# Swaps in a minibinder against a nucleotidyltransferase

The target is a nucleotidyltransferase family protein from Phaeodactylibacter sp.

Target sequence: MLQEKRPWKEPDIGSKPLYLWIESKIKMEATIKLNKERILGFLENHKADLRRYKVRTIGLFGSYSRGEENNASDIDLLVEYETGQKTFDNFIGLIDYLEKSWGKSVELVTRESASKYILPYIEKEVEYVEVFH

Starting binder: DDEALVREILNLVVDYVTGPEPDPALERRFLRVLDERASYEVMEWAEEVLERYVPRAFRRRRRHGRRMMRLLRARARRQEALERQ

Predicted complex (target, then binder):
Amino acid sequence: MLQEKRPWKEPDIGSKPLYLWIESKIKMEATIKLNKERILGFLENHKADLRRYKVRTIGLFGSYSRGEENNASDIDLLVEYETGQKTFDNFIGLIDYLEKSWGKSVELVTRESASKYILPYIEKEVEYVEVFH
Amino acid sequence: DDEALVREILNLVVDYVTGPEPDPALERRFLRVLDERASYEVMEWAEEVLERYVPRAFRRRRRHGRRMMRLLRARARRQEALERQ
């Protein structure tokens, strides 16, 4: 299409825009067996990247937190952003970053997106990583 | 500028889809931004970005994402026709 006015600036995932994604995809580790400890360890060890997406806290819940995951399970994360920083770039960018890092689908839930009836059950099992500090 | 307006549109979609329930005030604000401030070019740009990400990023809320996409597409087609006059 000759009339592309300007390319959209893709969410920052440390790589080129999506139409150049082939180079970054080559390095993706698609089949490392993940469990709770590996997910939490990854989050603890990559706080600088998480801060880039303005994450204040991030917590693991769902089947991975309970040790009940299977090959089809999504990784469920409860995310709190810095005030005013739940933007498209930060939300989508974080999902892209984590899915590429783990080779698994990621569901981000924010505190306000969880209903008042479900959030208490999430909080009973969630395991948090504090990204600030 | 056009990029800032596209980002504003995209942020409204995220707020709508990631809220606890469908929020009519966010939907009205989204439509008002489209109707009053967005050219066809801006809407087409926003649509292109959302098509790339919505099926993947909003899996728990696919219905909400599809609704926002339908609203955006309808407005873009209408705006294209108006600007062609």
């Amino acid at each position: 299409m000759l009339q592309e006015k300007r390319p959209w600036k893709e969410p920052d995932i440390g790589s080129k825009p999506l139409y150049l994604w082939i180079e970054s995809k080559i390095k993706m580790e698609a089949t490392i067996k993940l469990n709770k400890e590996r997910i939490l360890g990854f989050l603890e060890n990559h706080k600088a990247d998480l801060r880039r997406y303005k994450v204040r806290t991030i917590g693991l819940f769902g089947s991975y937190s309970r040790g009940e995951e299977n090959n089809a399970s999504d990784i469920d994360l409860l995310v709190e952003y810095e005030t005013g920083q739940k933007t498209f770039d930060n939300f989508i960018g974080l999902i892209d970053y984590l899915e590429k890092s783990w080779g698994k689908s990621v569901e981000l839930v924010t505190r306000e997106s969880a209903s008042k009836y479900i959030l208490p059950y999430i909080e009973k099992e969630v395991e948090y990583v504090e990204v600030f500090h | 500028d056009d990029e800032a307006l596209v980002r504003e549109i995209l942020n409204l979609v995220v707020d709508y889809v990631t809220g606890p329930e469908p929020d009519p005030a966010l939907e009205r604000r989204f439509l008002r931004v489209l109707d009053e401030r967005a050219s066809y070019e801006v809407m087409e740009w926003a649509e292109e970005v959302l098509e790339r990400y919505v099926p993947r990023a909003f899996r728990r809320r696919r219905r909400h994402g599809r609704r926002m996409m339908r609203l955006l597409r309808a407005r873009a087609r209408r705006q294209e026709a108006l600007e062609r006059q």

Each effect is judged from a modelled interface, so structures and outcomes alike are computed, not measured.

## Mutant 1

What does Gly65Tyr, in the binder's fourth helix, do?

Prediction: The calculation favors it, and it becomes the baseline. Neither residue holds a target contact. Elsewhere, binder Val54 settles against target Phe88 and Ile92, while binder Arg60 loses its salt bridge to target Glu107. Replacing a flexible glycine may steady the helix, which would make the benefit indirect.

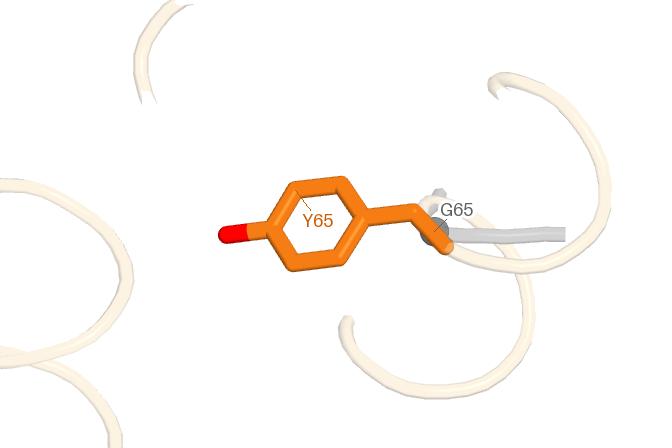
Gly65Tyr, with the old residue gray and the new one orange; target residues, blue in close-ups, are too distant to appear here. Dashes in these pictures mark polar contacts in a single prediction; a bond that most other predictions lack is treated as absent in the text.

## Mutant 2

How does Pro20Arg fare in the loop after the binder's first helix?

Prediction: Predicted affinity falls, so the baseline stands. Both side chains rest against target Glu112, and arginine forms no salt bridge with it despite the opposite charge. The contacts leave the loss unexplained.

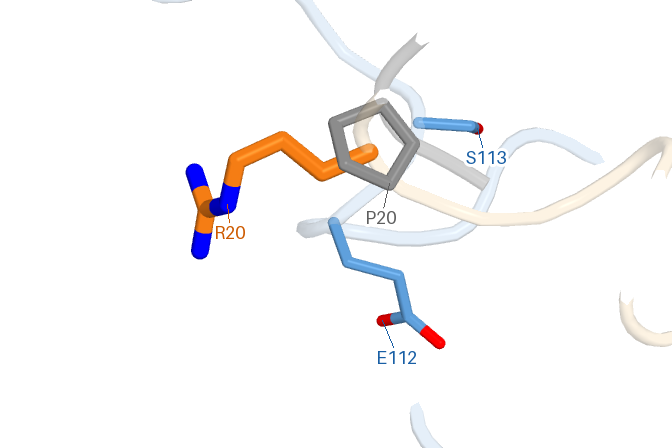
Pro20Arg beside target Glu112 and Ser113.

## Mutant 3

Does Glu48His, in the binder's third helix, make a difference?

Prediction: Predicted affinity is about the same, and the swap is not kept. Glutamate lies against target Lys5, whereas histidine finds no lasting partner, so that contact appears dispensable.

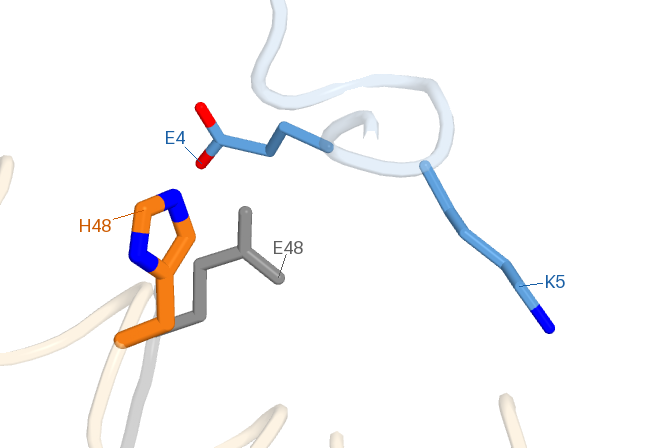
Glu48His near target Glu4 and Lys5.

## Mutant 4

What follows from pairing Leu10Gln in the binder's first helix with Glu41Phe in its third?

Prediction: The pair is predicted to destabilize the complex greatly and is dropped. Leu10 fits against target Trp8 and Phe88, but glutamine keeps only Phe88. Glu41 grazes target Gln3 and Arg6, while phenylalanine leans on target Lys5. Binder Arg60 also regains its bridge to target Glu107. A polar amide in an aromatic patch is a plausible cause, though this mutant cannot separate the swaps.

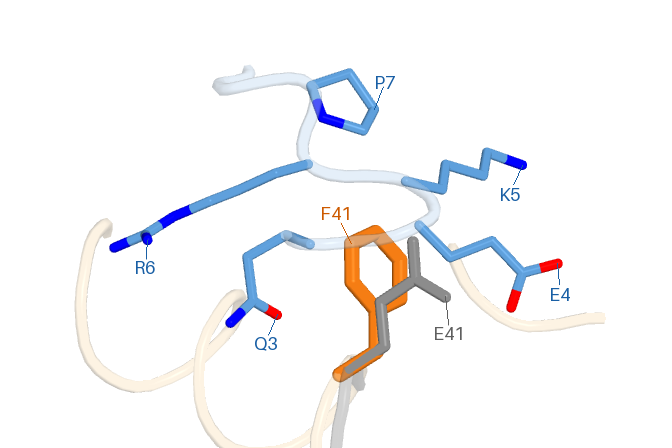
Glu41Phe alongside the target stretch from Gln3 to Pro7.

## Mutant 5

What happens with Arg7His and Thr18Leu together in the binder's first helix?

Prediction: The calculation strongly disfavors them, and neither is kept. In the baseline, Arg7 lies against target Trp8 and forms a salt bridge with target Asp89, while Thr18 hydrogen-bonds to target Lys86 and touches target Phe91. The mutant cannot be placed reliably on the target. Histidine is shorter and mostly neutral, and leucine has no hydroxyl, so either could be responsible.

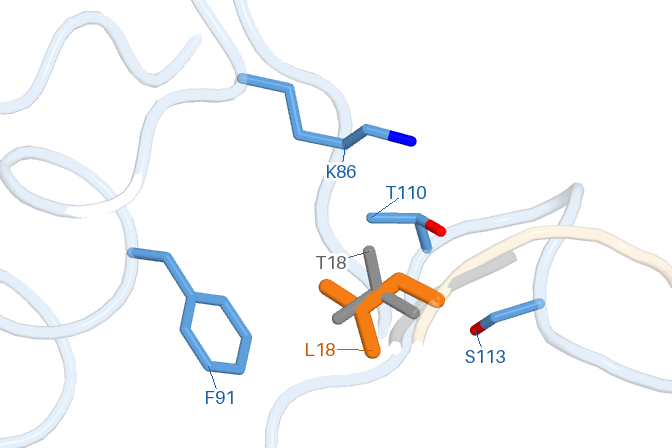
Thr18Leu among target Lys86, Phe91, Thr110 and Ser113.

## Mutant 6

What does Arg7Ile do on its own in that helix?

Prediction: Predicted affinity falls sharply, and the baseline keeps Arg7. No trustworthy binding arrangement emerges. Isoleucine is hydrophobic but cannot pair with target Asp89, which suggests that this site needs arginine's combination of a positive tip and a long stem to lay against target Trp8.

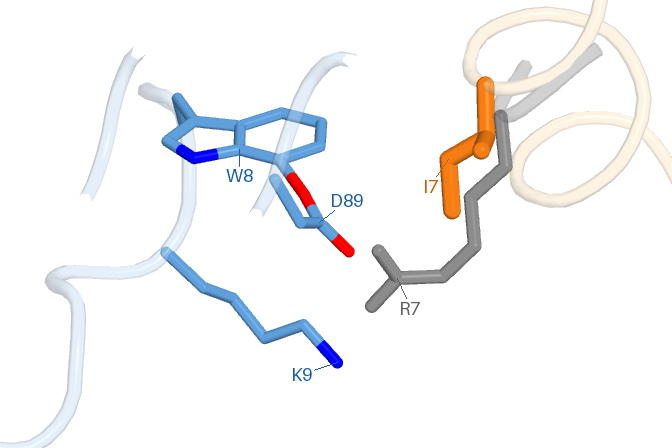
Arg7Ile with target Trp8, Lys9 and Asp89.

## Mutant 7

How does the complex respond to Val6Leu in the binder's first helix?

Prediction: Its computed stability hardly moves, so valine stays. Valine sits against target Trp8, while the larger leucine only brushes it. This part of the Trp8 contact seems to tolerate some looseness.

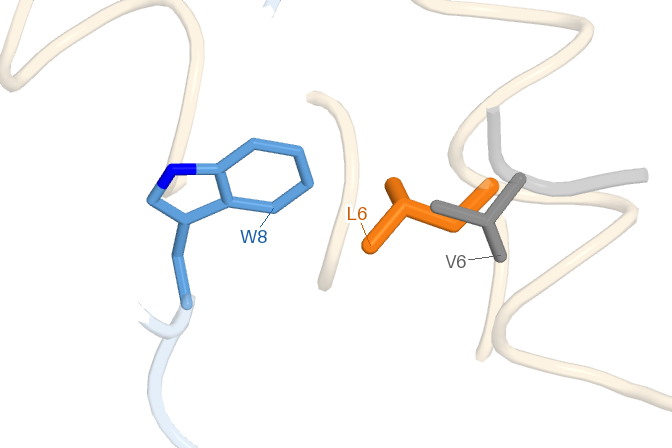
Val6Leu next to target Trp8.

## Mutant 8

What is the effect of Arg61Ile, in the loop after the binder's third helix?

Prediction: The swap is heavily disfavored by the calculation and is discarded. Arg61 hydrogen-bonds to the backbone of target Ser113, and the mutant's placement is too uncertain to read contacts from. A branched, nonpolar side chain may cost the loop that anchor or distort its shape.

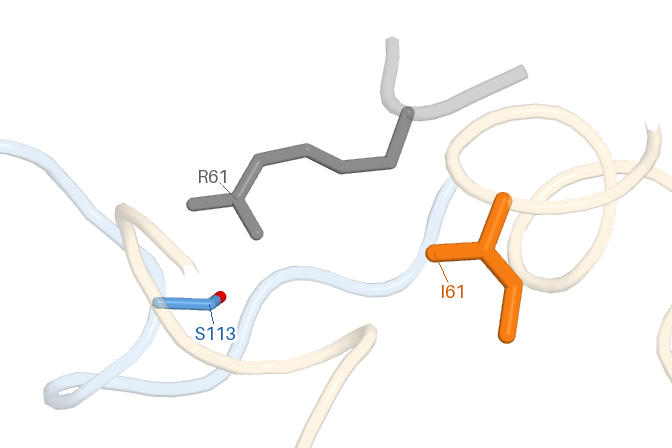
Arg61Ile, overlaid on the earlier design's pose, with target Ser113.

## Mutant 9

What comes of Gly19His, just past the binder's first helix?

Prediction: Predicted affinity drops steeply, leaving the baseline as it is. Gly19 only skims target Glu112 and Ser113, and with histidine no dependable complex is modelled. The loop may need glycine's small size or its unusual backbone freedom.

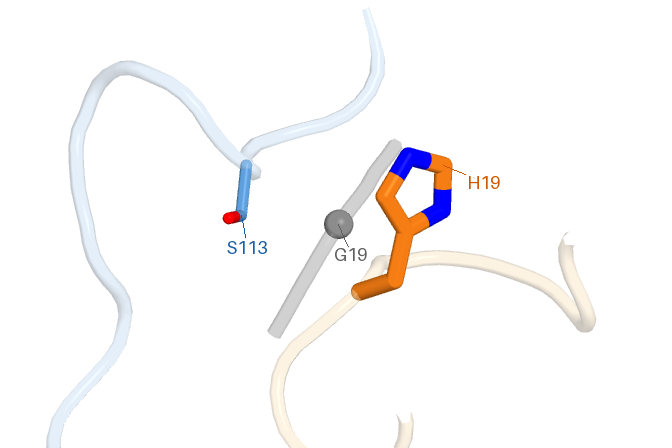
Gly19His close to target Ser113.

## Mutant 10

How does Arg60Tyr fare in the loop after the binder's third helix?

Prediction: It is predicted to stabilize the complex and joins the baseline. Arginine bridges to target Asp76 and touches target Glu107. Tyrosine gives up the bridge but lies across target Glu107, Val109 and Ser113, with a backbone hydrogen bond to Glu107 and another hydrogen bond to Ser113. A ring tipped with a hydroxyl seems to suit this partly nonpolar surface. Elsewhere, binder Trp45 meets target Pro7, and binder Arg52 pairs with target Glu10.

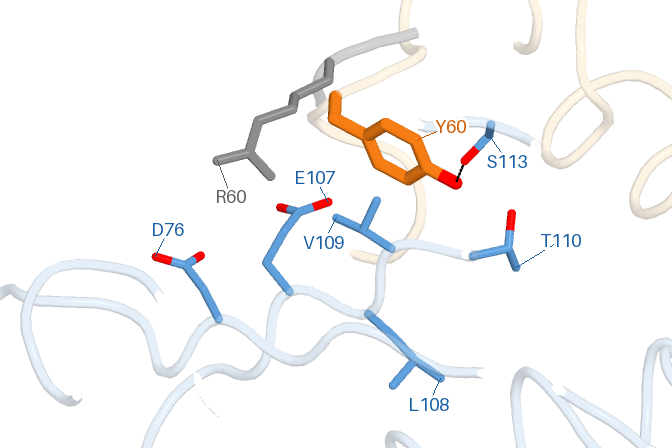
Arg60Tyr with target Asp76, Glu107, Val109 and Ser113.

## Mutant 11

What results from Asp15Glu in the binder's first helix plus Pro20Gly in the following loop?

Prediction: Predicted affinity rises, and both swaps are carried forward. Either acid at position 15 only grazes target Lys86, and glycine touches target Glu112 less than proline does. Binder Asp2 gains a salt bridge to target Arg6, while binder Trp45 leaves target Pro7. The local contacts do not explain the gain. A more adaptable loop is possible, but neither swap can be credited alone.

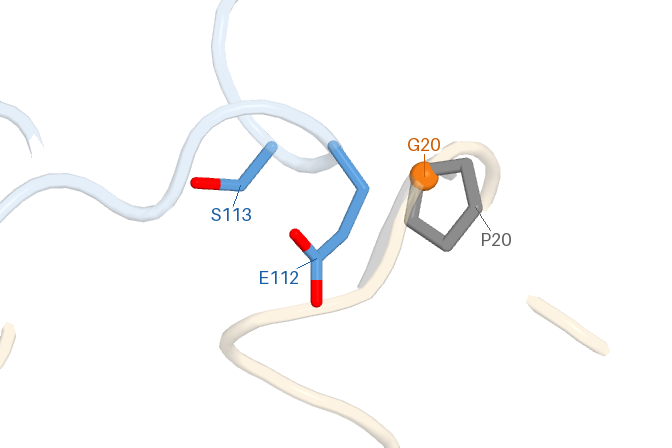
Pro20Gly beside target Glu112 and Ser113.

## Mutant 12

What do Thr18Asp in the binder's first helix and Arg61Leu in the loop after its third do together?

Prediction: They are predicted to destabilize the complex severely, and both are dropped. Thr18 hydrogen-bonds with target Lys86 and Thr110 and nestles against Lys86 and target Phe91. Arg61 touches target Ser113 and bonds to its backbone. The mutant has no reliable docked position. Aspartate would put a charge beside an aromatic ring, and leucine, like isoleucine earlier, removes arginine's polar end; either may contribute.

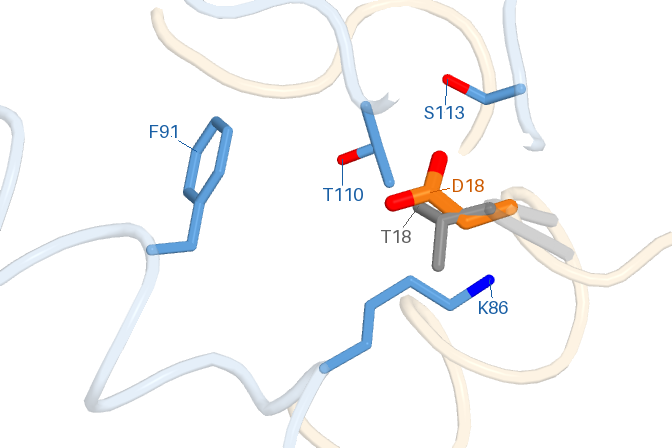
Thr18Asp among target Lys86, Phe91, Thr110 and Ser113.

## Mutant 13

What does Glu41Trp do in the binder's third helix?

Prediction: The calculation is essentially indifferent, so Glu41 stays. Glutamate scarcely reaches target Arg6, whereas tryptophan spreads over target Gln3, Glu4, Lys5 and Arg6. Binder Asp2 loses its bridge to Arg6. Covering this polar stretch brings no net benefit. Tolerance of a large ring here also points to Leu10Gln as the likelier problem in mutant 4.

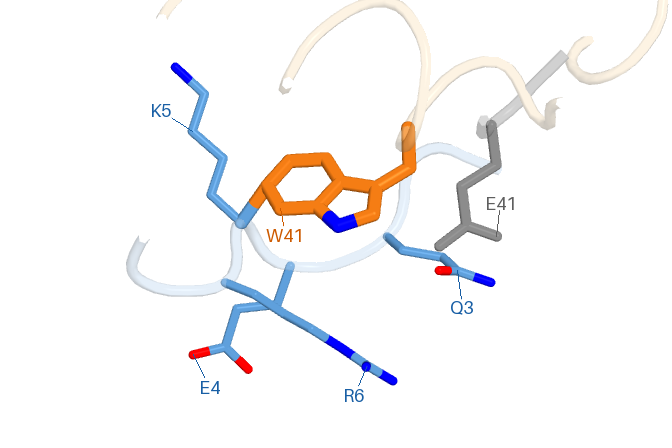
Glu41Trp with target Gln3, Glu4, Lys5 and Arg6.

## Mutant 14

Does Arg52Asn, in the binder's third helix, make a difference?

Prediction: Predicted affinity falls, and arginine is retained. Neither residue has a persistent target contact in this comparison. Binder Tyr60 gains contact with target Glu107, and binder Asp2 loses its bridge to target Arg6. The cause is unclear, although Arg52 pairs with target Glu10 in some other modelled complexes, so its charge may matter.

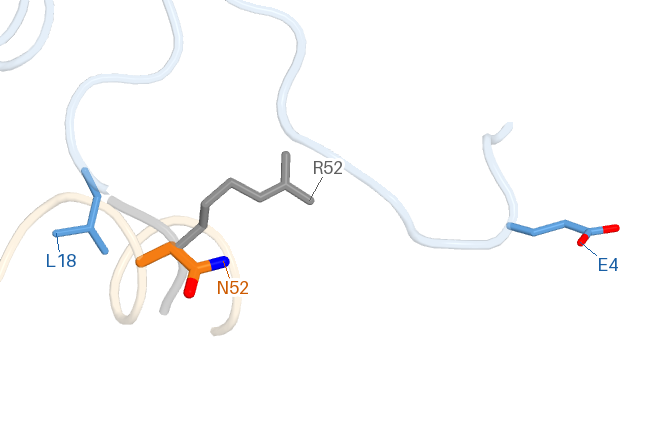
Arg52Asn near target Glu4 and Leu18.

## Mutant 15

How does the complex respond to Glu41Asp in the same helix?

Prediction: Computed stability stays level, and the baseline is unchanged. Where glutamate merely brushes target Arg6, aspartate rests against it and forms a salt bridge and a backbone hydrogen bond. Binder Arg56 also pairs with target Glu99. These charged contacts may add little because water competes for the same groups.

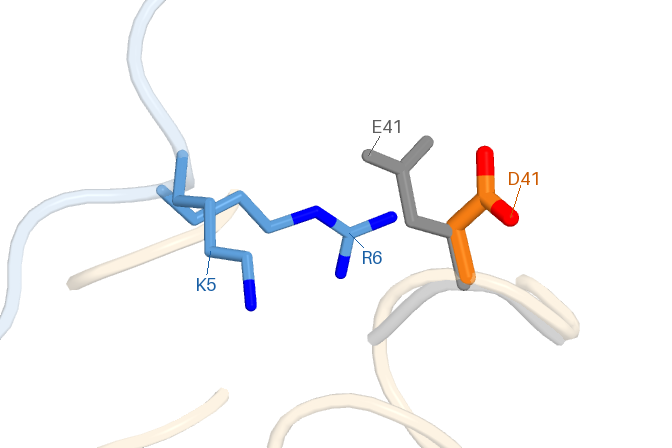
Glu41Asp next to target Lys5 and Arg6.

## Mutant 16

What is the effect of Val54Gly in the binder's third helix?

Prediction: The swap is favored by the calculation and enters the baseline. Valine here only skims target Phe88 and Ile92, and glycine holds no contact. Elsewhere, binder Val14 meets target Lys86, binder Arg56 bridges to target Glu99, and binder Tyr60 rests on target Glu107. Glycine usually weakens a helix, but removing bulk here may let neighbouring residues seat better.

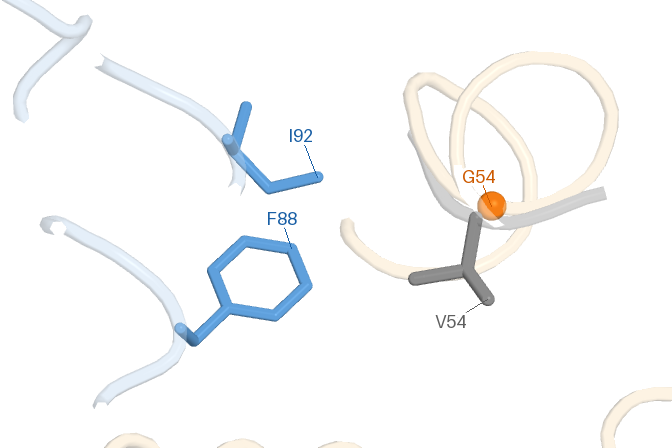
Val54Gly with target Phe88 and Ile92.

## Mutant 17

What happens when Val14Phe in the binder's first helix accompanies the loop swap Tyr60Arg?

Prediction: The calculation disfavors the pair, and neither is kept. Phenylalanine retains valine's contacts with target Lys86, Thr87 and Phe88 and adds Phe91. However, binder Thr18 stops packing against Lys86 and Phe91, and binder Asn11 against Thr87. Arginine trades tyrosine's hold on target Ser113 for contact with target Phe61 and bridges to target Asp76 and Glu107. Binder Arg56, Phe58 and Arg59 also gain contacts. Undoing the favored swap of mutant 10 probably costs something, and crowding of Thr18 may too.

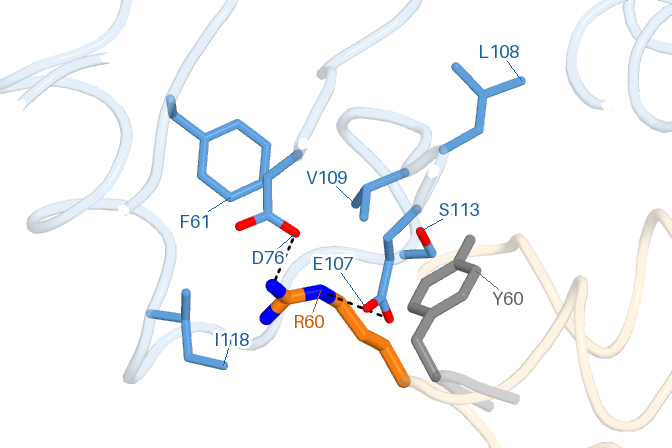
Tyr60Arg among target Phe61, Asp76, Glu107, Val109 and Ser113.

## Mutant 18

How does Val49Tyr fare in the binder's third helix?

Prediction: Predicted affinity holds roughly steady, so valine remains. Both residues sit against target Trp8 and Phe88. With tyrosine, binder Val6 and Leu10 lose Trp8, while binder Arg52 touches target Glu10 and binder Arg59 bridges to target Glu107. The larger ring appears to redistribute contacts without improving the fit.

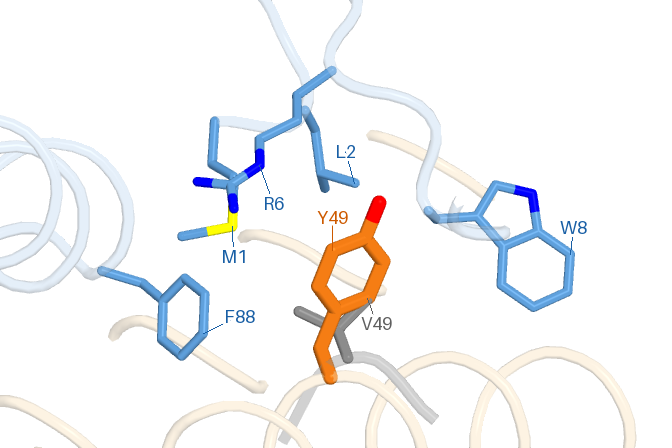
Val49Tyr near target Arg6, Trp8 and Phe88.

## Mutant 19

What comes of Gly19Pro in the loop after the binder's first helix?

Prediction: A large fall in predicted affinity keeps glycine in the baseline. Gly19 lightly touches target Lys86, Glu112 and Ser113, and the proline mutant cannot be positioned with confidence. Since the very different histidine has the same effect, the site probably depends on glycine's backbone angles or lack of bulk.

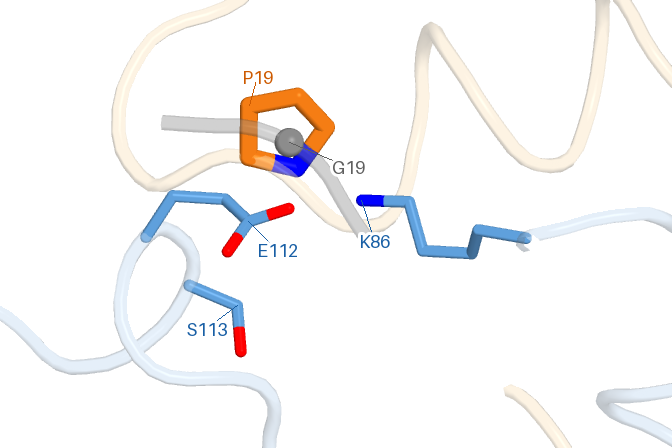
Gly19Pro with target Lys86, Glu112 and Ser113.

## The resulting design

The best design carries Asp15Glu, Pro20Gly, Val54Gly, Arg60Tyr and Gly65Tyr. The calculation favors it far above the start, and its interface is modelled with confidence.

Final binder: DDEALVREILNLVVEYVTGGEPDPALERRFLRVLDERASYEVMEWAEEVLERYGPRAFRYRRRHYRRMMRLLRARARRQEALERQ

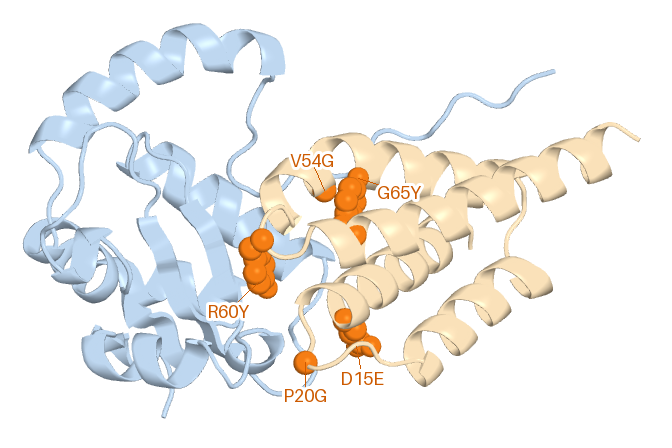
The whole final complex, with the target pale blue, the binder pale orange and the side chains that differ from the start as orange spheres.

## What this target wants from a binder

The predictions favor hydrophobic cover for target Trp8, Phe88, Phe91 and Ile92, supplied by binder Val6, Leu10, Val14, Trp45, Val49, Tyr53 and Phe58. Around this patch, binder arginines meet target acids: Arg7 with Asp89, Arg52 with Glu10, Arg56 with Asp96 and Glu99, and Arg59 with Asp74. Small polar residues add hydrogen bonds, binder Asn11 to the backbone of target Phe88 and binder Thr18 to target Lys86.

In the binder's loops, the calculation prefers glycine at 19, and tyrosine at 60 and arginine at 61, which both engage target Ser113. It also favors binder Gly54, Tyr65 and the pairing of Glu15 with Gly20, apparently for indirect reasons.

Extra bulk at binder positions 6, 41 and 49 brings no predicted gain. The predictions argue against replacing binder Arg7 or Arg61 with aliphatic residues, exchanging Arg52 for asparagine, placing arginine at 20 or giving up Gly19. Less certainly, because those swaps come only in pairs, they also argue against making Leu10 polar, enlarging Val14 or replacing Thr18.